The target was a bacterial peptidase S9 prolyl oligopeptidase catalytic domain-containing protein.

Target sequence: MKMFTALSIALLALPTLAQAADETVMIAGTDRQIPATITLPEGDGPFPFVVMFHGTGSDRHEAGGGYDLLAPKLAAAGIASARFDFAGNGDSPAEYLEYTPSSGMQDGLDVIAHMRGLEQIDDARLGLLGWSQGGLVAMLTASHTPDVRSLVTWAGVVDMTGFSPEEYAEAQKNGFAVVEFDWRPALNRSLAWYDEVRALDLAKDLAGYSGAVLAIAGANDDVVAPAVTDTILAAVGSANKQKEIIAGADHTFNIFSGDMAAFDRLSQLTVDWFKSSL

Starting minibinder sequence: MSKLNFEITEDMTAEEVVSIFENSPLKDMTSDERNAFIELYRKHAVKGEEPDYIIKKFIKMMNSYI

The two are predicted to dock like this:
Amino acid sequence: MKMFTALSIALLALPTLAQAADETVMIAGTDRQIPATITLPEGDGPFPFVVMFHGTGSDRHEAGGGYDLLAPKLAAAGIASARFDFAGNGDSPAEYLEYTPSSGMQDGLDVIAHMRGLEQIDDARLGLLGWSQGGLVAMLTASHTPDVRSLVTWAGVVDMTGFSPEEYAEAQKNGFAVVEFDWRPALNRSLAWYDEVRALDLAKDLAGYSGAVLAIAGANDDVVAPAVTDTILAAVGSANKQKEIIAGADHTFNIFSGDMAAFDRLSQLTVDWFKSSL
Amino acid sequence: MSKLNFEITEDMTAEEVVSIFENSPLKDMTSDERNAFIELYRKHAVKGEEPDYIIKKFIKMMNSYI
Repeated sequence: MKMFTALSIALLALPTLAQAADETVMIAGTDRQIPATITLPEGDGPFPFVVMFHGTGSDRHEAGGGYDLLAPKLAAAGIASARFDFAGNGDSPAEYLEYTPSSGMQDGLDVIAHMRGLEQIDDARLGLLGWSQGGLVAMLTASHTPDVRSLVTWAGVVDMTGFSPEEYAEAQKNGFAVVEFDWRPALNRSLAWYDEVRALDLAKDLAGYSGAVLAIAGANDDVVAPAVTDTILAAVGSANKQKEIIAGADHTFNIFSGDMAAFDRLSQLTVDWFKSSL
Repeated sequence: MSKLNFEITEDMTAEEVVSIFENSPLKDMTSDERNAFIELYRKHAVKGEEPDYIIKKFIKMMNSYI
């Protein structure tokens, strides 16, 4: 007769380490469905929050997953965040032809409104972050949103009128120009985008922005000159403004080099700024 | 110079290539970025070009648009 030895494994109910939690949602915006990833700090809040705007040809994760790396660092500092896809980018079901700086701004406003509907969010403590063209759209959004407390730009661009006459003529003829990339499928850039960028006076718009501003660039950025940080600071109507130039950093802050020193510095500057300004 | 020390060859399956990135400092790259690196690496590795040179070209490629 075999004695049955029941090995009782005591299942220790370890306390769940409260960590930043990502939730990916489709926000029903004014004009379209907006894919967004929301990261909340541990606890009930109410938290300050940051909405993140991506650059050309990218998506809500950004270069090298740079926004995915930042979001948990913001959450560890008690700051919620949302990062979203522009029309025709990432998981957006829209066509890229719908994207313009104005559509990026409206979608950003819809993400802000969604965040303000969450019980965990202090709707008064709003920050914006933008990378490259996402910097342009974030600056445009801040200039048209009187309650933005803090703005950070990463290699932000002010003037995108540098396209060739041939590219613009293609858009005038066909209603769009085909933008080729070496690293992703081509995009059909609408004539509306070219016309908006040509008409935009972002420096004039920024004169109405009075919140905190941190403009960050890499010293070795040969895509958006580091001196554009001076242009941004000169244009804003804010007294609470600073620039930071990261030595040895390129346009993507060396995130593709495998050496995280510059991107970690960028992240720390960004987190510290939002902690003090939101 | 390069902190990336992995090699992608023509006979690797897609699963093997994904596994290399998942175990690297570049694990958070998007699918488009990984595919672009893989294509660039394969194009230049068959010419016998050094990994550091290929990575420099990749960095330049990823920094070529705003």

All structures and binding effects came from computation rather than measurement.

The first design introduced E33→K and N63→S into the binder. With these in place, the target was predicted to be engaged worse than by the template, the best design so far. Binder E33 had hydrogen-bonded to the backbone of target G64, and binder N63 to target D250, H251 and T252. No reliable pose emerged, but reversing a charge or shortening a polar side chain could have broken these bonds.

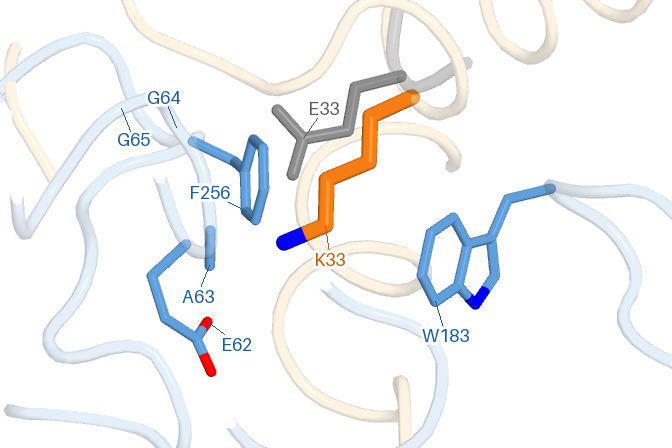
E33→K is overlaid on the earlier pose near target A63, G64 and F256, with the old side chain gray, the new one orange and target residues blue. Each close-up shows one of several predicted models, with close polar atoms joined by dashes; only those that persist from model to model count as bonds in the text.

The substitutions D28→H and M61→K were classed as neutral for predicted affinity and were not kept. Binder D28 had bonded to target G65 through backbone atoms, which histidine also offers, while binder M61 had rested against target D182 and W183. The new contacts were uncertain.

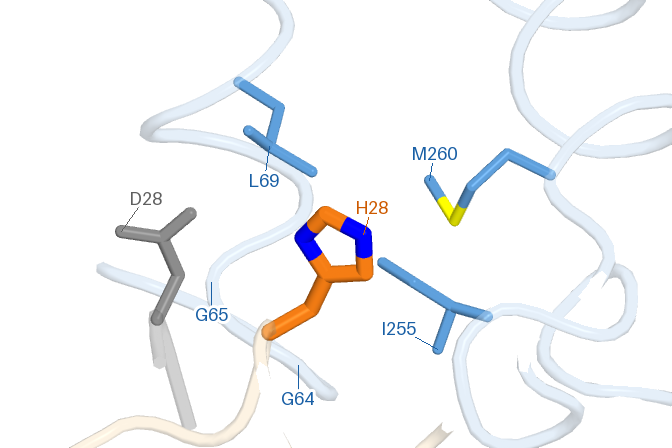
D28→H is shown with target G64, G65 and L69.

Under L4→I and Y65→E, computed affinity moved downward. Binder L4 had touched target G258, and binder Y65 had lain against target T56 and F181. The new pose was unresolved, though a carboxylate would plausibly substitute poorly for a ring beside phenylalanine.

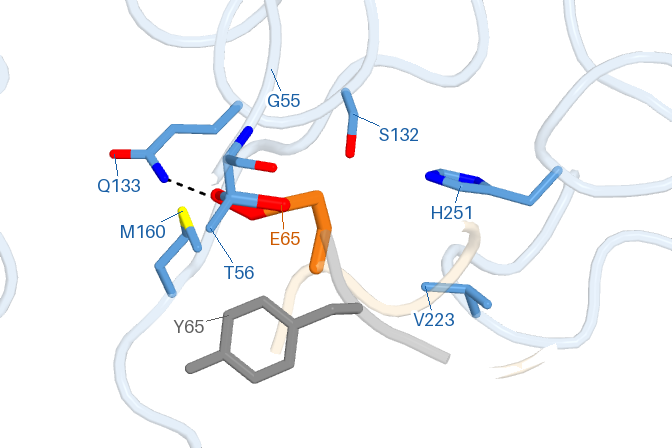
Y65→E is shown with target T56, S132, M160 and H251.

K3→W with N5→D rendered the binder more potent than the template in the prediction, and both were carried forward. Binder K3 had contacted target G258 and D259, whereas tryptophan lay against target S257 and hydrogen-bonded to the backbone there and at F256. Binder position 5 made no lasting contact either way, so tryptophan was the likelier contributor, although untested alone.

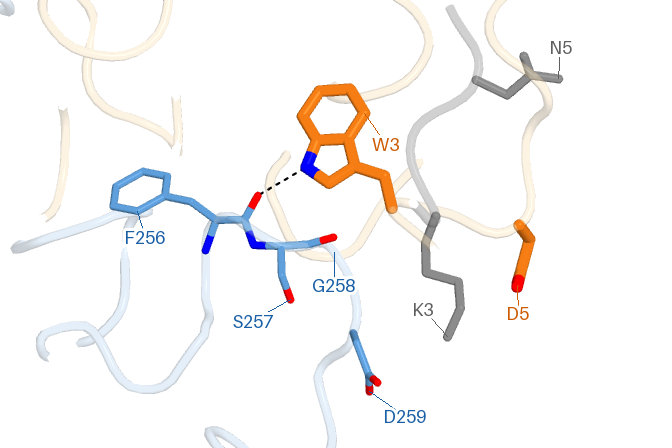
K3→W and N5→D are shown with target F256 through D259.

Modelled binding after H44→Y and M62→F was greatly reduced. Binder H44 had lacked a stable contact, while binder M62 had nestled against target W183 and F256. A rigid ring may have fitted this template less readily than flexible methionine, but no dependable pose confirmed it.

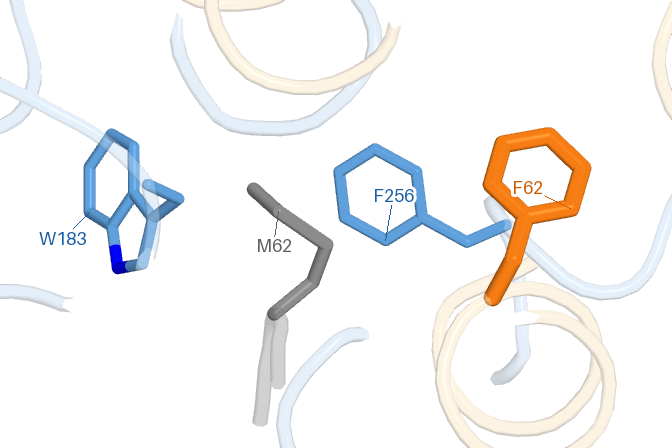
M62→F is overlaid on the earlier pose beside target W183 and F256.

Compared with the template, the design bearing P25→K and A36→L was predicted to be far worse. Binder P25 had touched target M260, and binder A36 target W183. Losing the proline contact or crowding the tryptophan were both possible causes, as the design could not be placed reliably.

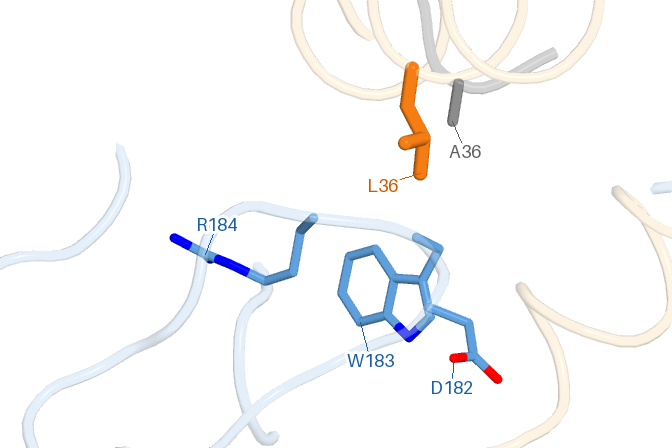
A36→L is shown with target D182, W183 and R184.

With N35→H and H44→Y in place, the target was predicted to be engaged better, and this design became the template. Neither position, both in the second helix, touched the target consistently before or after. Elsewhere, binder D32 and E33 gained contact with target W183, and binder P25 moved from target M260 to G258, suggesting an indirect effect.

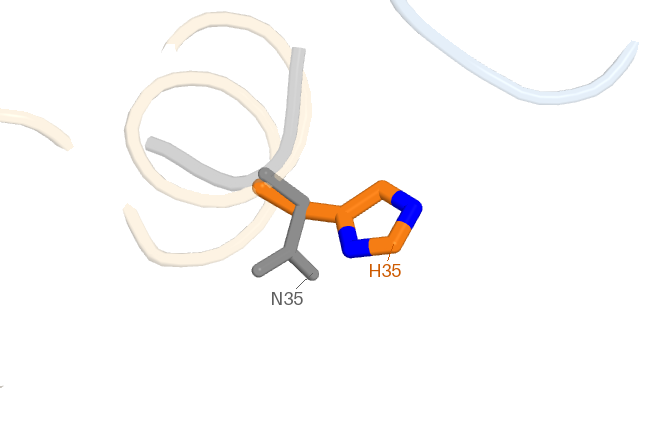
N35→H is shown with no target residue close enough to draw.

The pair E33→M and Y65→F was classed as strongly reducing predicted affinity. Binder E33 had hydrogen-bonded to the backbone of target G64, and binder Y65 to that of target E180 and D182. Both substitutions removed side-chain oxygens, probably sacrificing such bonds, although the resulting pose was uncertain.

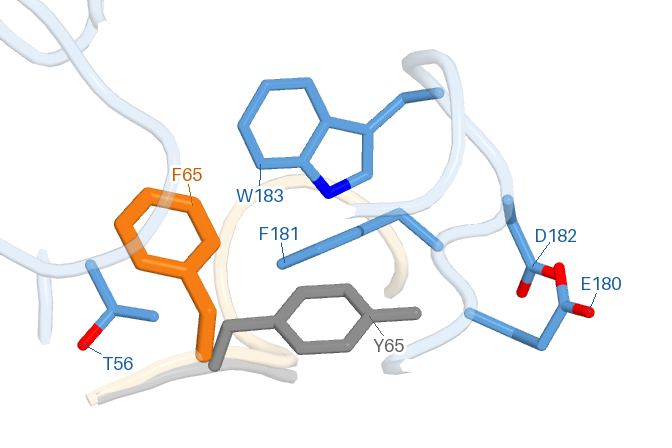
Y65→F is shown with target T56 and E180 through W183.

Under P25→K and E39→A, computed affinity fell sharply, and no trustworthy pose remained. Binder P25 had leaned on target G258, whereas binder E39 had no regular partner. This second setback involving lysine suggested that proline's contact or rigidity mattered in this arrangement, though neither design isolated it.

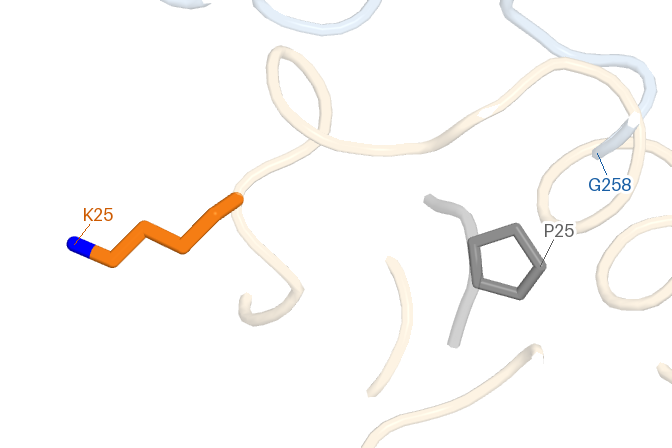
P25→K is overlaid on the earlier pose beside target G258.

E50→M with M62→F made the binder far more potent in the prediction, giving a new template. Binder loop position 50 remained without steady contact, and binder F62 met target W183 and F256, as methionine had. The pose shifted, however: binder L26 and K27 reached target W183, and K27 also met target R184. Binder W3 and D28 lost hydrogen bonds to target S257 and G65, respectively, and binder P25 left target G258.

An aromatic cluster plausibly suited the new pose. Yet the earlier F62 design, which lacked only H35 and M50, had fared badly, so any benefit of phenylalanine apparently depended on the surrounding sequence.

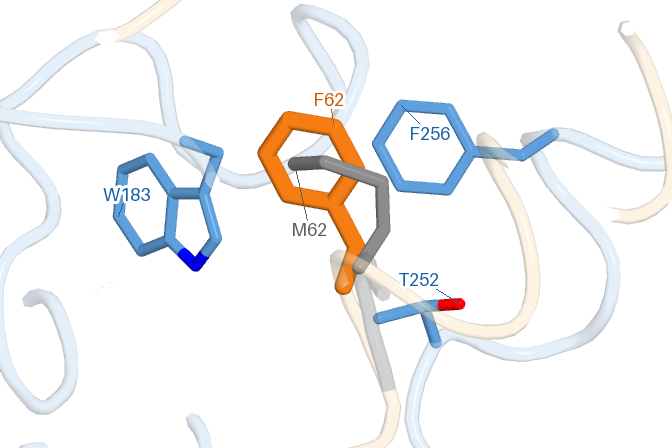
M62→F is shown with target W183, T252 and F256.

Predicted binding after V46→F and M61→I was reduced. Binder V46 had touched target G258 and M260, but phenylalanine retained only M260. Binder I61 kept methionine's partners, target D182 and W183, while binder R42 exchanged target L69 and M260 for G64 and I255. Added bulk or branching may have unsettled the helices.

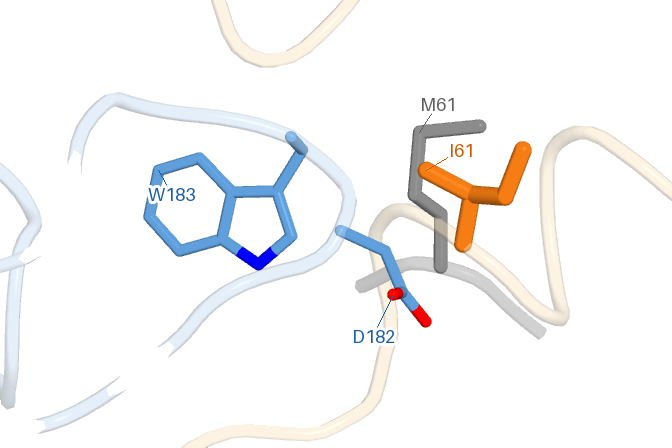
M61→I is shown with target D182 and W183.

Against the template, the reversions H35→N and F62→M were computed to be worse. Binder position 35 traded packing against target H61 for a hydrogen bond to target D59. Binder M62 still met target W183 and F256, but binder R34 lost its hold on that tryptophan. The result supported keeping H35 and F62 together without separating their contributions.

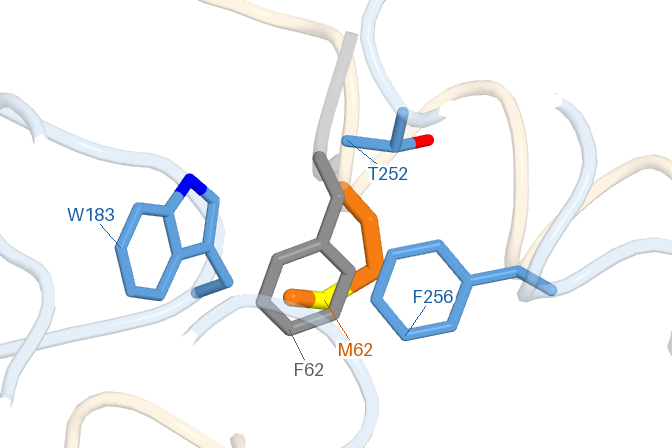
F62→M is shown with target W183, T252 and F256.

With P25→K and K47→A in place, the target was predicted to be engaged about as well as by the template, which was retained. Neither position had persistent contacts before or after, although binder K27 gained a hydrogen bond to the backbone of target F181. Proline had perhaps become dispensable once it left the interface.

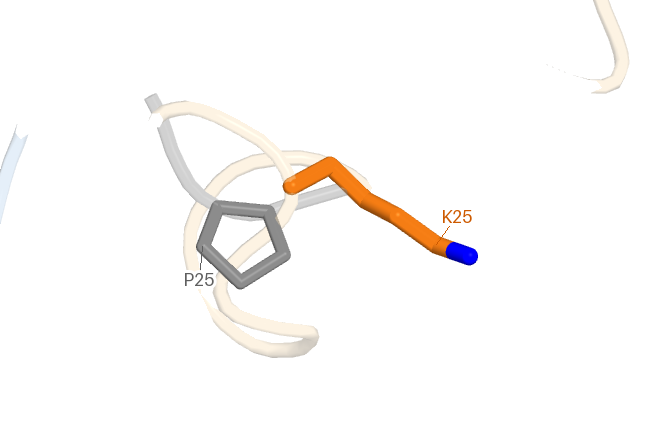
P25→K is shown with no target residue within drawing range.

K27→F with D32→N was classed as greatly lowering modelled affinity. Binder K27 had lain along target W183 and R184, and binder D32 near the similarly charged target D91. Removing that repulsion might have been expected to help, so suspicion fell on the loss of flexible lysine, but no reliable pose settled the matter.

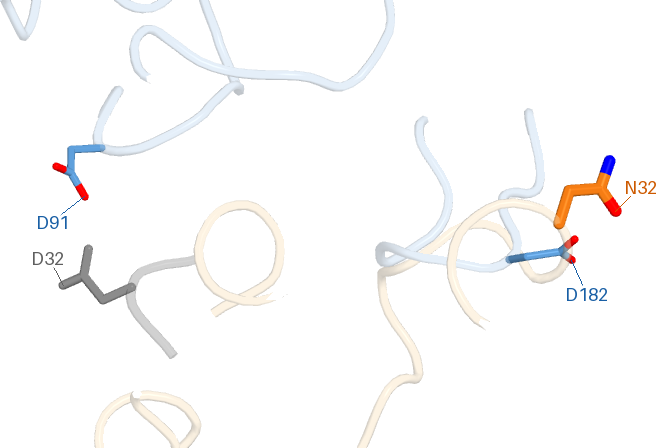
D32→N is overlaid on the earlier pose near target D91 and D182.

Under E39→P and M61→H, predicted affinity dropped steeply. Proline removed a like-charge approach to target D68, and binder H61 kept target D182 and W183 as partners, adding a backbone hydrogen bond to the latter. However, binder R34 lost target W183, and binder N63 stopped packing against target T252. Proline, lacking an amide hydrogen, may have distorted the second helix.

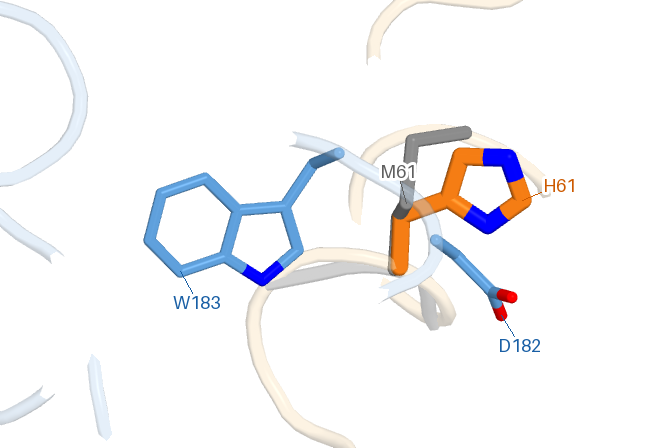
M61→H is shown with target D182 and W183.

K27→S and I66→V left the binder about equally potent in the prediction and were not adopted. Serine kept target R184 but lost W183. The smaller terminal valine retained target S132, V157 and M160 but lost V223 and V224, and its backbone bonded to target S132 and Q133 instead of T56. These new bonds may have offset the lost contacts.

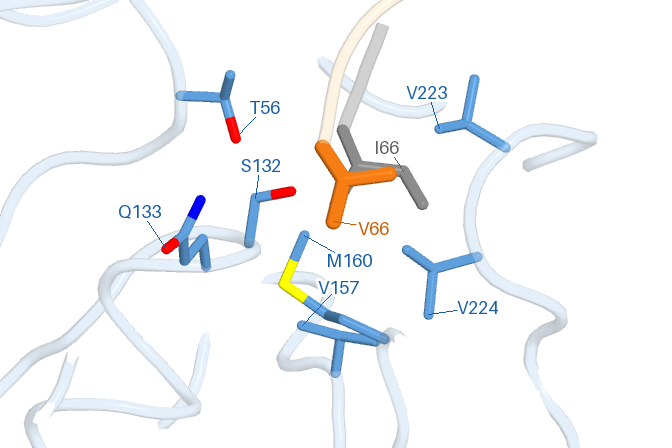
I66→V is shown with target T56, S132, Q133, V157 and M160.

Computed binding after L26→A and I38→M was reduced. Binder A26 still reached target W183, while binder position 38 exchanged contact with target G64 for a glancing approach to F256. Binder K27 lost its packing against target W183, and binder R34 its hydrogen bond there, suggesting a looser grip on that loop.

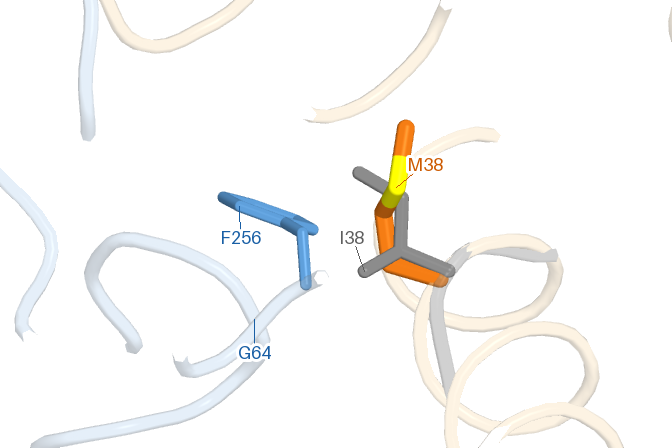
I38→M is shown with target G64 and F256.

The best design was therefore the template established by E50→M and M62→F, which also carried K3→W, N5→D, N35→H and H44→Y. It had a confidently modelled interface and was predicted to bind far better than the starting binder.

Final sequence: MSWLDFEITEDMTAEEVVSIFENSPLKDMTSDERHAFIELYRKYAVKGEMPDYIIKKFIKMFNSYI

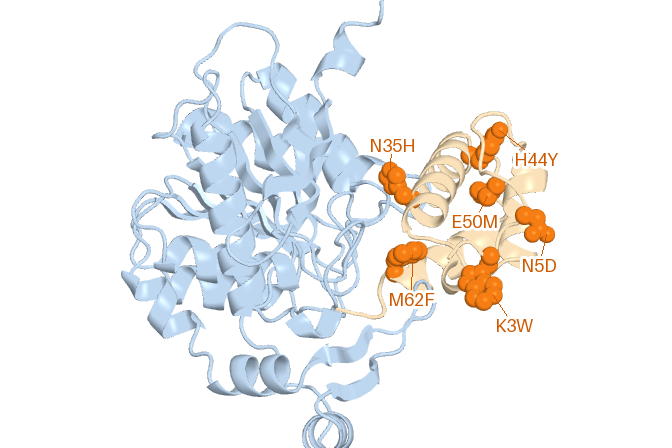
The whole final complex is shown with the target pale blue, the binder pale orange and side chains differing from the start as orange spheres.

Overall, the predictions favored a binder that gathered nonpolar surface around two aromatic loop residues of the target, W183 and F256. Binder L26, K27, R34, M61 and Y65 surrounded the tryptophan, and binder Y41, F58 and I59 met the phenylalanine. An aromatic ring at binder position 62 bridged both and was favored in the company of H35 and M50. At the binder's tail, the preferred pattern was a hydrogen-bonding asparagine at 63, tyrosine at 65, and a branched aliphatic residue at 66 against target V157 and M160.

The predictions disfavored designs with proline at binder position 39, an acid at 65, an aromatic ring at 27 or 46, a shortened side chain at 26 or, in the earlier pose, replacement of P25 or E33. Because substitutions came in pairs, each of these preferences remained an inference tied to its template.